Fitting a helical minibinder to a GIY-YIG domain

A surface that mixes exposed hydrocarbon, charged side chains and backbone polar groups poses a chemical problem: a binder must cover the greasy parts without stranding polar atoms away from water. The GIY-YIG domain-containing protein from Pseudoalteromonas presents such a site. All structures here are predictions, and every verdict on binding comes from computed assessment of their interfaces, not from measurement.

Target sequence: MAINSSKQENNQADTPQAMWFVYIVQTRLGHWYIGISTDVLKRFEQHQLGRGAKNLRGKQPLTLVFSTPVGNRSEATKLEIALKKLTKKQKQTWCERHQQVNYQHQATMQLNFADLMPN

Starting minibinder, 83 residues: QEETEDERSAREIAQMTPEQQRERKIRFFRRNARTFVNQGDVTRAELQQFLRNFIGVAASFSLSPEDIRELALFLIRLYRAAQ

Predicted complex (target, then binder):
Amino acid sequence: MAINSSKQENNQADTPQAMWFVYIVQTRLGHWYIGISTDVLKRFEQHQLGRGAKNLRGKQPLTLVFSTPVGNRSEATKLEIALKKLTKKQKQTWCERHQQVNYQHQATMQLNFADLMPN
Amino acid sequence: QEETEDERSAREIAQMTPEQQRERKIRFFRRNARTFVNQGDVTRAELQQFLRNFIGVAASFSLSPEDIRELALFLIRLYRAAQ
């Protein structure tokens, strides 16, 4: 039996791959923090409890305002670095583009913002 | 224990059933909604922006359209109750 069941020839060949996400946390005062994780929900809860990143401690309550799957750790790190170089306005613009994609996804899920928003 | 935090987290998630993973995500997004609304003095414009992000983030975790709809309605009900 010569068939190799793995065809992964990239940086992480021959190991089970975890999906790495890039995510953005907003602090109580509206500041943005960018991070990467394979388990954004667990990492976010650590931040919320004051057990996560040092620069988020004391800035609760936090909200998770953006998250996207990226790929392997190297790919997620590259995106994290690129986003950290942006001004906050540039980050917001970048995320708004992703919000527009997510808005179109909402339409395919038959969600209608006008129907959801209170009068 | 020589396991990294990320390796342990991945192993713990891999041990969950699909329904356990779904319930974990639902609990998280309900808490995230409560945190947002409980900050107080949320304007309609702030709610609208948060709702867009909230739906997009939930979709990125592969929740079903029906689950996302129920989470969005939960957020709106919380907001209305806080007004």
């Amino acid at each position: 039996m010569a068939i190799n069941s793995s065809k992964q020839e990239n940086n992480q060949a021959d190991t089970p791959q975890a999906m790495w996400f890039v995510y953005i946390v907003q602090t109580r005062l509206g500041h943005w923090y960018i991070g990467i994780s394979t388990d954004v929900l667990k990492r976010f809860e650590q931040h919320q409890l004051g057990r996560g990143a040092k620069n988020l401690r004391g800035k609760q309550p936090l909200t998770l305002v953006f998250s996207t799957p990226v790929g392997n750790r190297s790919e997620a790190t590259k995106l994290e670095i690129a986003l950290k170089k942006l001004t906050k306005k540039q980050k917001q613009t970048w995320c708004e583009r992703h919000q527009q994609v997510n808005y179109q996804h909402q339409a395919t899920m038959q969600l209608n913002f006008a129907d959801l928003m209170p009068n | 224990q020589e396991e990294t935090e990320d390796e342990r987290s991945a192993r713990e998630i891999a041990q969950m059933t699909p329904e356990q993973q779904r319930e974990r995500k639902i609990r998280f997004f309900r808490r995230n909604a409560r945190t947002f609304v409980n900050q107080g003095d949320v304007t309609r414009a702030e709610l609208q922006q948060f709702l867009r992000n909230f739906i997009g983030v939930a979709a990125s975790f592969s929740l079903s359209p029906e689950d996302i709809r129920e989470l969005a309605l939960f957020l709106i009900r919380l907001y209305r109750a806080a007004q």

The binder's first two helices meet the target around Asp39, Leu41, Lys42 and Glu45. Its third lies against the target strand from Thr63 to Ser67 and, with the fourth, holds the target's hydrophobic tail. Each round makes swaps in the incumbent, the best binder so far.

Round one swaps Arg24 to Trp and Thr35 to Trp, and the design ranks lower. On helix 2, a salt bridge to target Asp39 gives way to contact with Lys42, while position 35 moves from target Pro61 to Gln48. The bulky rings may suit these polar neighbours poorly, though neither is tested alone.

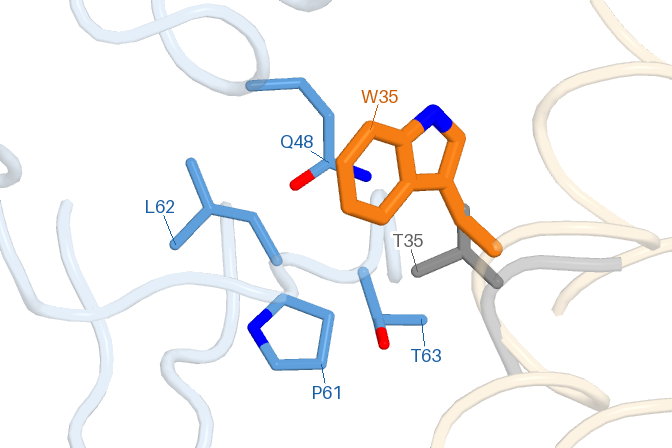
Thr35 to Trp near target Gln48 and Pro61, with the old side chain gray, the new one orange and target residues blue. Here and below, any dashes link polar atoms that lie close in one sampled model; only those that persist from model to model count as bonds in the text.

Glu12 to Met, Arg24 to Gln and Phe28 to Val together rank far lower. Salt bridges to target Lys42 and Asp39 disappear, and valine keeps target Leu41 and Glu45 but misses Phe44 and Leu64. Lost charge pairing and thinner hydrophobic cover may both contribute.

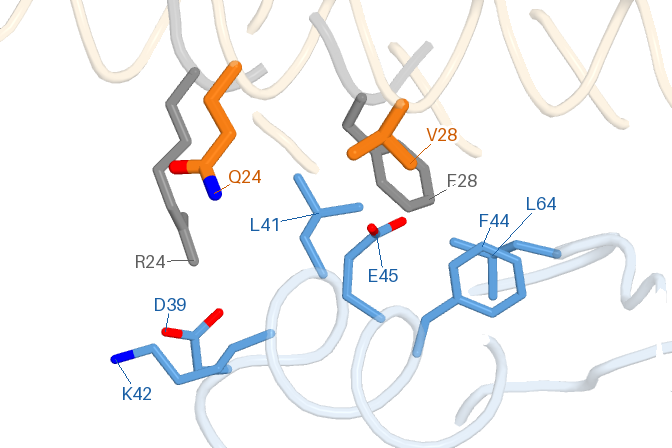
Phe28 to Val and Arg24 to Gln, with target Asp39, Leu41, Phe44 and Leu64.

With Arg24 to Phe, Ile68 to Lys and Arg80 to His, the ranking hardly moves. The bridge to target Asp39 goes again, while on helix 4 lysine retains target Met109 and histidine settles against Pro118. Like any tied variant, this one is not carried forward.

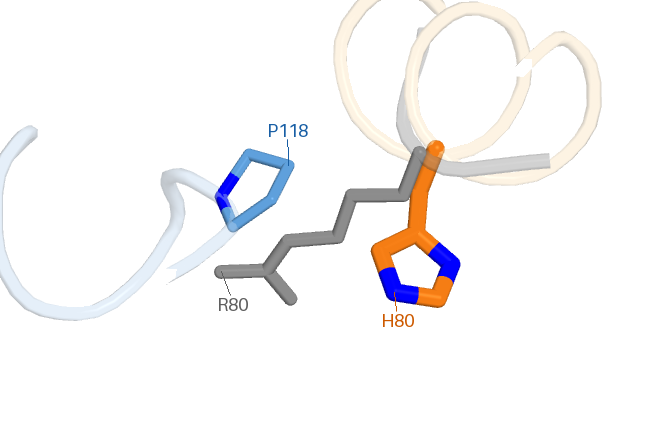
Arg80 to His beside target Pro118, with the old binder laid onto the new pose.

Round four, Arg24 to Leu and Arg80 to Ala, also ties. Leucine has no lasting partner, and alanine rests against target Pro118, which arginine only grazed. The bridge to target Asp39 thus looks dispensable, unless the changes at binder position 80 compensate.

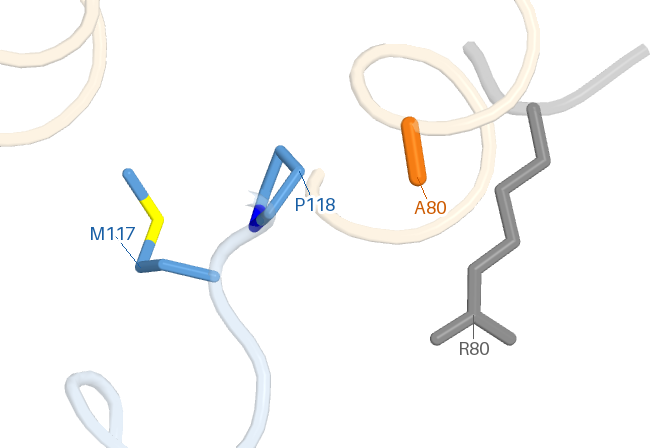
Arg80 to Ala beside target Met117 and Pro118.

Swapping Asn32 to Gln, Leu47 to Phe and Gln48 to Glu gives a design that ranks far higher and becomes the incumbent. On helix 2, asparagine bonded to the backbone of target Leu64; glutamine, one methylene longer, lies against Phe44 and hydrogen-bonds to Glu45. On helix 3, position 47 keeps target Met117 and position 48 releases it, while binder Ser9 gains a hydrogen bond to target Lys42. Glutamine's reach is a plausible cause, but it is not isolated.

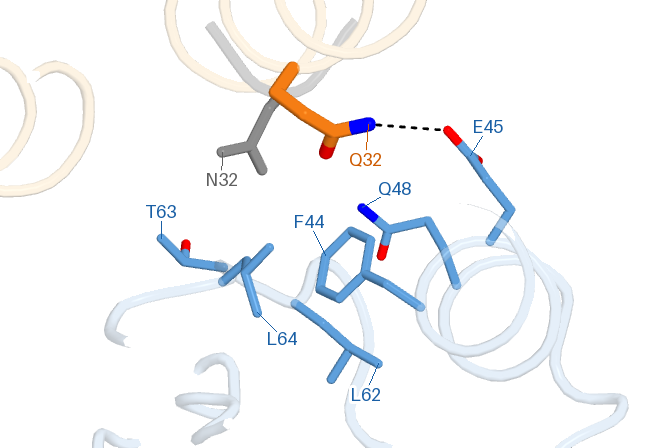
Asn32 to Gln among target Phe44, Glu45 and Leu64.

Glu5 to Val with Leu51 to Met ranks level with the new incumbent. Helix 1 gives up only a marginal contact with target Lys42, and methionine, flexible and nonpolar, takes over leucine's place against target Phe113.

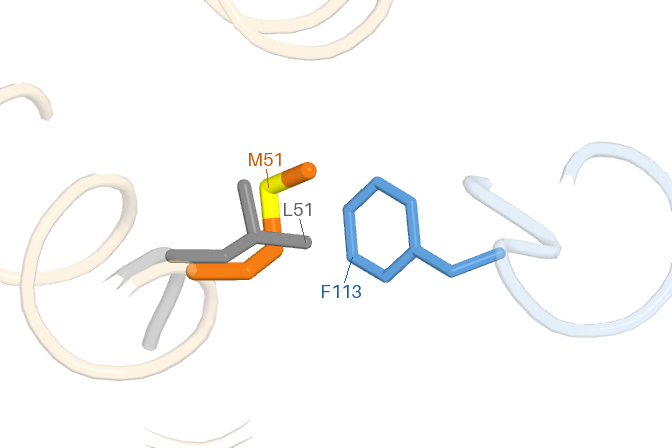
Leu51 to Met beside target Phe113.

Round seven brings Gly56 to His and Phe61 to Tyr, with little effect on rank. Histidine newly reaches target Phe66 and Gln99, and both new side chains hydrogen-bond to target Ser67. Contacts with target Val40, Leu111 and Met117 lapse as helix 3 engages Phe113 further, so gains and losses may cancel.

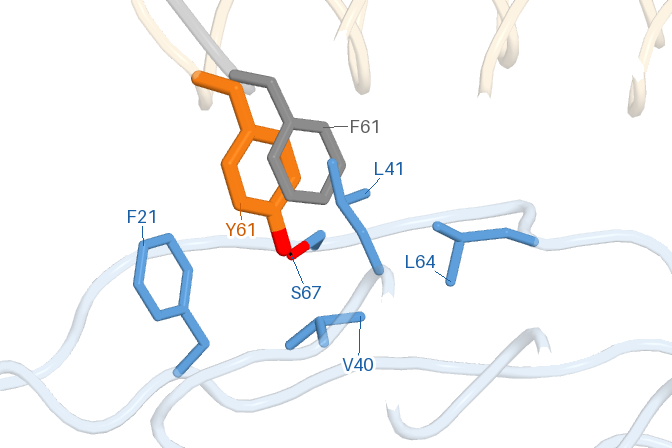
Phe61 to Tyr among target Phe21, Val40, Leu41 and Ser67.

The ranking holds after Arg31 to Leu, Arg52 to Met and Arg69 to Tyr. Position 31 loses its salt bridge to target Glu45 and position 69 leaves target Leu111, whereas methionine finds target Phe113. Either the losses are cheap or the new nonpolar contact offsets them.

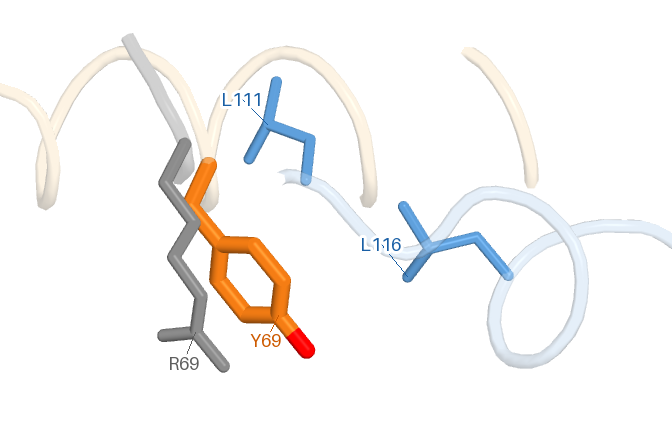
Arg69 to Tyr near target Leu111 and Leu116.

Arg24 to Gln, Phe50 to Ile and Ser60 to Lys yield a design that ranks lower. The bridge to target Asp39 and the ring contact with Thr63 vanish. Lysine exchanges serine's bond to the backbone of target Ser67 for bonds to Thr68 and the His98 backbone. A looser hold on the target strand may explain the drop.

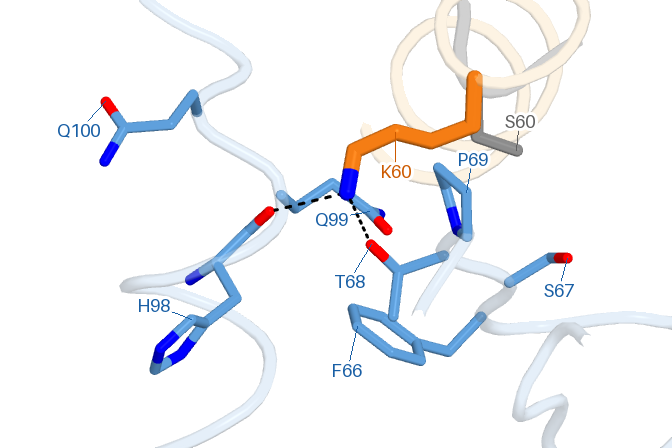
Ser60 to Lys near target Ser67, Thr68, His98 and Gln99.

Round ten combines Arg31 to Val, Phe50 to Met and Ala72 to Leu, and ranks about the same. None of the new side chains engages the target steadily, although binder Gln39 picks up target Pro61. Apparently neither arginine's bridge to target Glu45 nor the ring against Thr63 is essential.

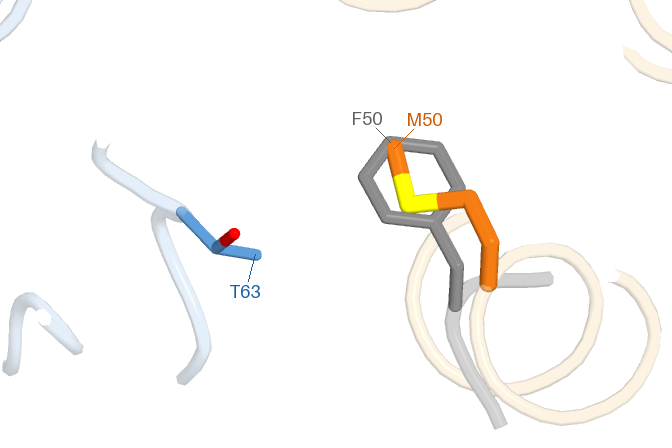
Phe50 to Met beside target Thr63.

Arg24 to Tyr, Gln32 to Arg and Arg44 to Leu produce another tie. Tyrosine replaces the bridge to target Asp39 with a hydrogen bond, and leucine loses target Met117. Arginine at 32 still lies along target Phe44 and now pairs with Glu45, suggesting that another long side chain with a donor tip can serve here.

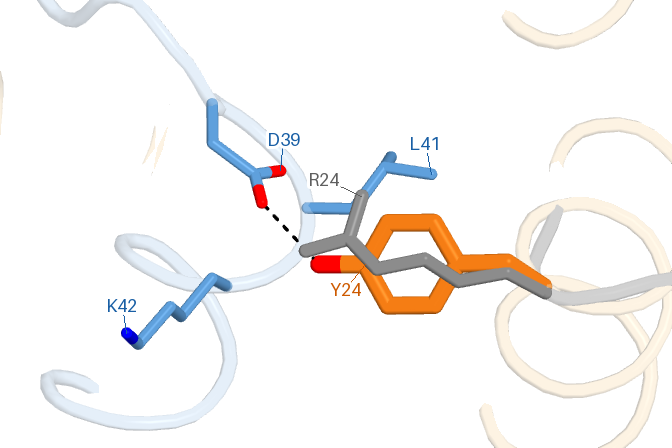
Arg24 to Tyr with target Asp39, Leu41 and Lys42.

Phe47 to Leu with Asn53 to Tyr ranks higher, and both swaps are carried forward. Position 47 regains its original residue and still meets target Met117. Where asparagine only brushed target Val65 and Gln99, tyrosine sits against Trp32 and Val65. Its broad ring probably covers these nonpolar strand residues better, though the reversion and new contacts elsewhere, including binder Ser60 with target Tyr103, may contribute.

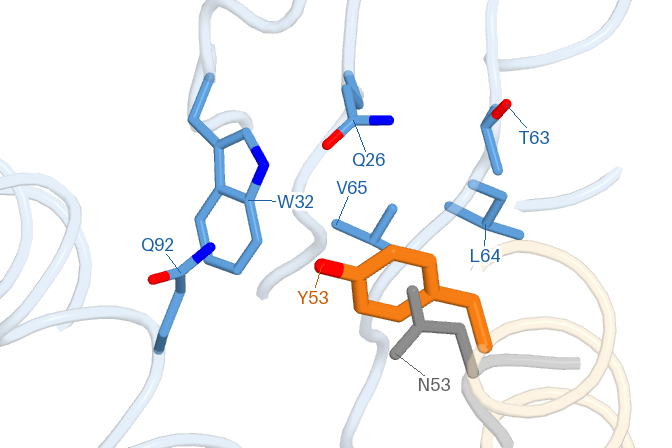
Asn53 to Tyr near target Trp32, Thr63 and Val65.

Against this incumbent, Arg44 to Met, Ala59 to Val and Ser60 to Asn make no clear difference. Methionine stays on the target tail without arginine's bond to the Pro118 backbone, and valine meets target Tyr103 and Gln106. Asparagine preserves the bond to the target Ser67 backbone and adds others to Gln99 and Asn102, which may merely repay the cost of shedding water.

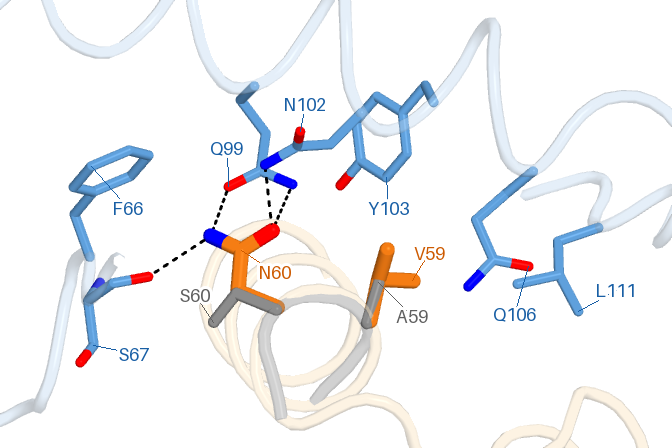
Ser60 to Asn and Ala59 to Val, with target Ser67, Gln99, Asn102 and Tyr103.

Round fourteen, Ser9 to Asp and Pro65 to Tyr, ranks alongside the incumbent. Aspartate bridges to target Lys42 but lies near serine's former partner, Asp39, so repulsion may offset attraction. Tyrosine reaches target Gln110 and Leu111, where proline had no stable contact, without evident benefit.

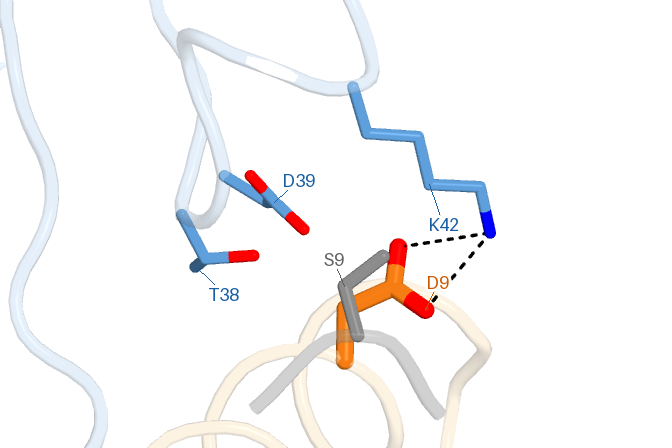
Ser9 to Asp near target Thr38, Asp39 and Lys42.

Gly56 to Asn and Ile68 to Val leave the rank essentially unchanged. Asparagine turns a fleeting contact with target Gln99 into a hydrogen bond, and valine just grazes Leu111. Contacts with target Phe66 and Tyr103 fade elsewhere, perhaps cancelling the gain.

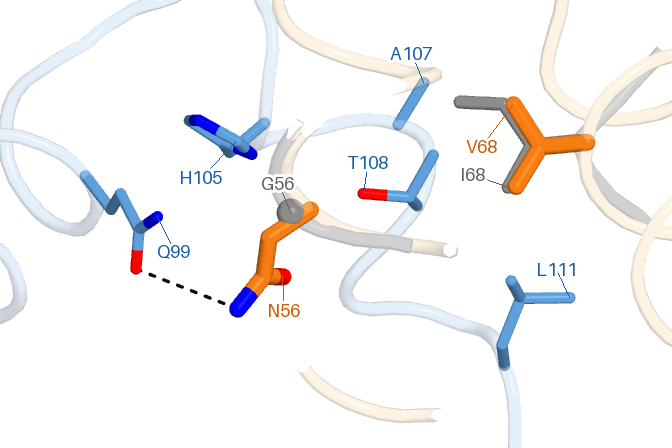
Gly56 to Asn and Ile68 to Val, with target Gln99 and Leu111.

A design carrying Arg31 to Trp, Ser60 to Phe and Arg80 to Lys ranks far lower. Lysine keeps target Pro118 and both rings find surface to cover, but the bond to the target Ser67 backbone is gone, and target Glu45 loses its polar links to binder positions 31 and 32. Covering polar groups without bonding to them is a likely cost.

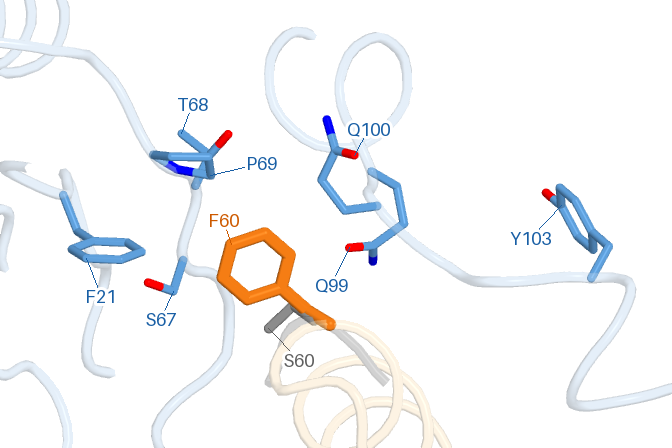
Ser60 to Phe among target Phe21, Ser67, Thr68 and Pro69.

After Asp6 to Glu and Gln20 to Glu, the design ranks much as before. The longer acid at position 6 reproduces the contacts with target Trp20 and Thr38, and position 20 has no steady partner in either form.

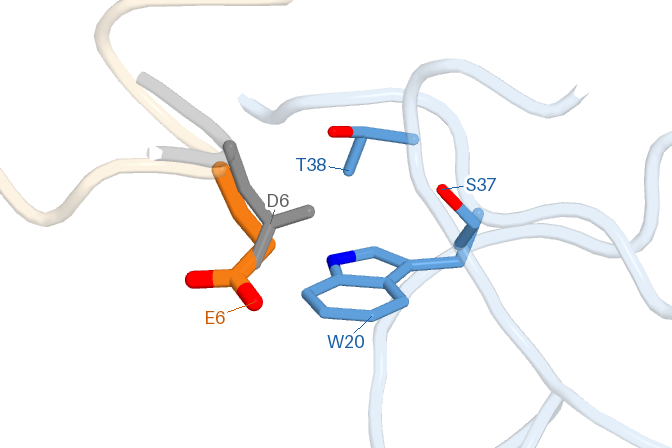
Asp6 to Glu beside target Trp20, Ser37 and Thr38.

Round eighteen swaps Tyr53 to Arg, Ser60 to Asn and Arg69 to Glu, and ranks lower. Arginine keeps target Val65 but loses Trp32, asparagine holds the target Ser67 backbone but not Tyr103, and position 69 drops a faint contact with target Leu111. Because Asn60 was tolerated earlier, the lost ring is a reasonable suspect, although that tied variant also lacked the Trp32 contact.

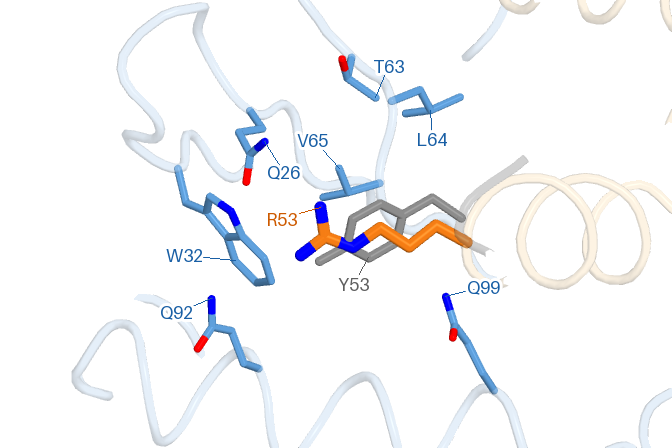
Tyr53 to Arg near target Trp32 and Val65.

The best design is the incumbent from round twelve, which differs from the start by Asn32 to Gln, Gln48 to Glu and Asn53 to Tyr. It ranks far higher than the start, and its interface is predicted with confidence.

Final sequence: QEETEDERSAREIAQMTPEQQRERKIRFFRRQARTFVNQGDVTRAELEQFLRYFIGVAASFSLSPEDIRELALFLIRLYRAAQ

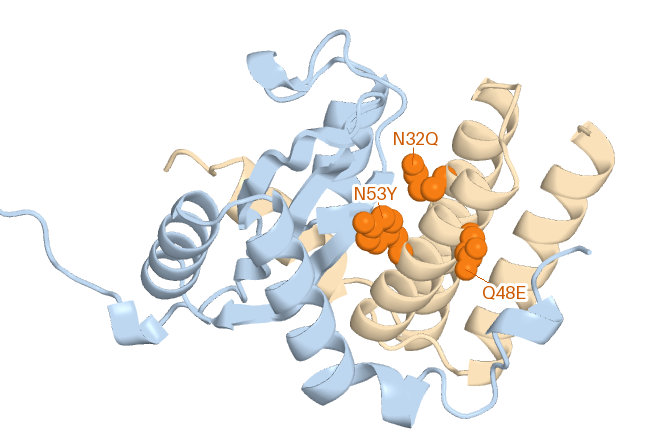
The final complex, with the target pale blue, the binder pale orange and side chains that differ from the start as orange spheres.

The predictions favor an interface carried by binder helices 2 and 3, although grouped swaps make each assignment an inference. On helix 2, they favor a large hydrophobic residue such as Phe28 over target Leu41, Phe44 and Leu64, and a long donor, Gln or Arg, at position 32 to reach target Phe44 and Glu45. On helix 3, they favor an aromatic ring at position 53 against target Trp32 and Val65, and a small polar residue, Ser or Asn, at position 60 for the target Ser67 backbone. Nonpolar residues at binder positions 47 and 51 cover the target tail, while the salt bridges from binder Arg24 and Arg31 each appear replaceable. The predictions disfavor combinations that shrink position 28 while removing salt bridges, put Lys or Phe at position 60, or add tryptophan to helix 2, and extra contacts alone do not reliably improve predicted binding.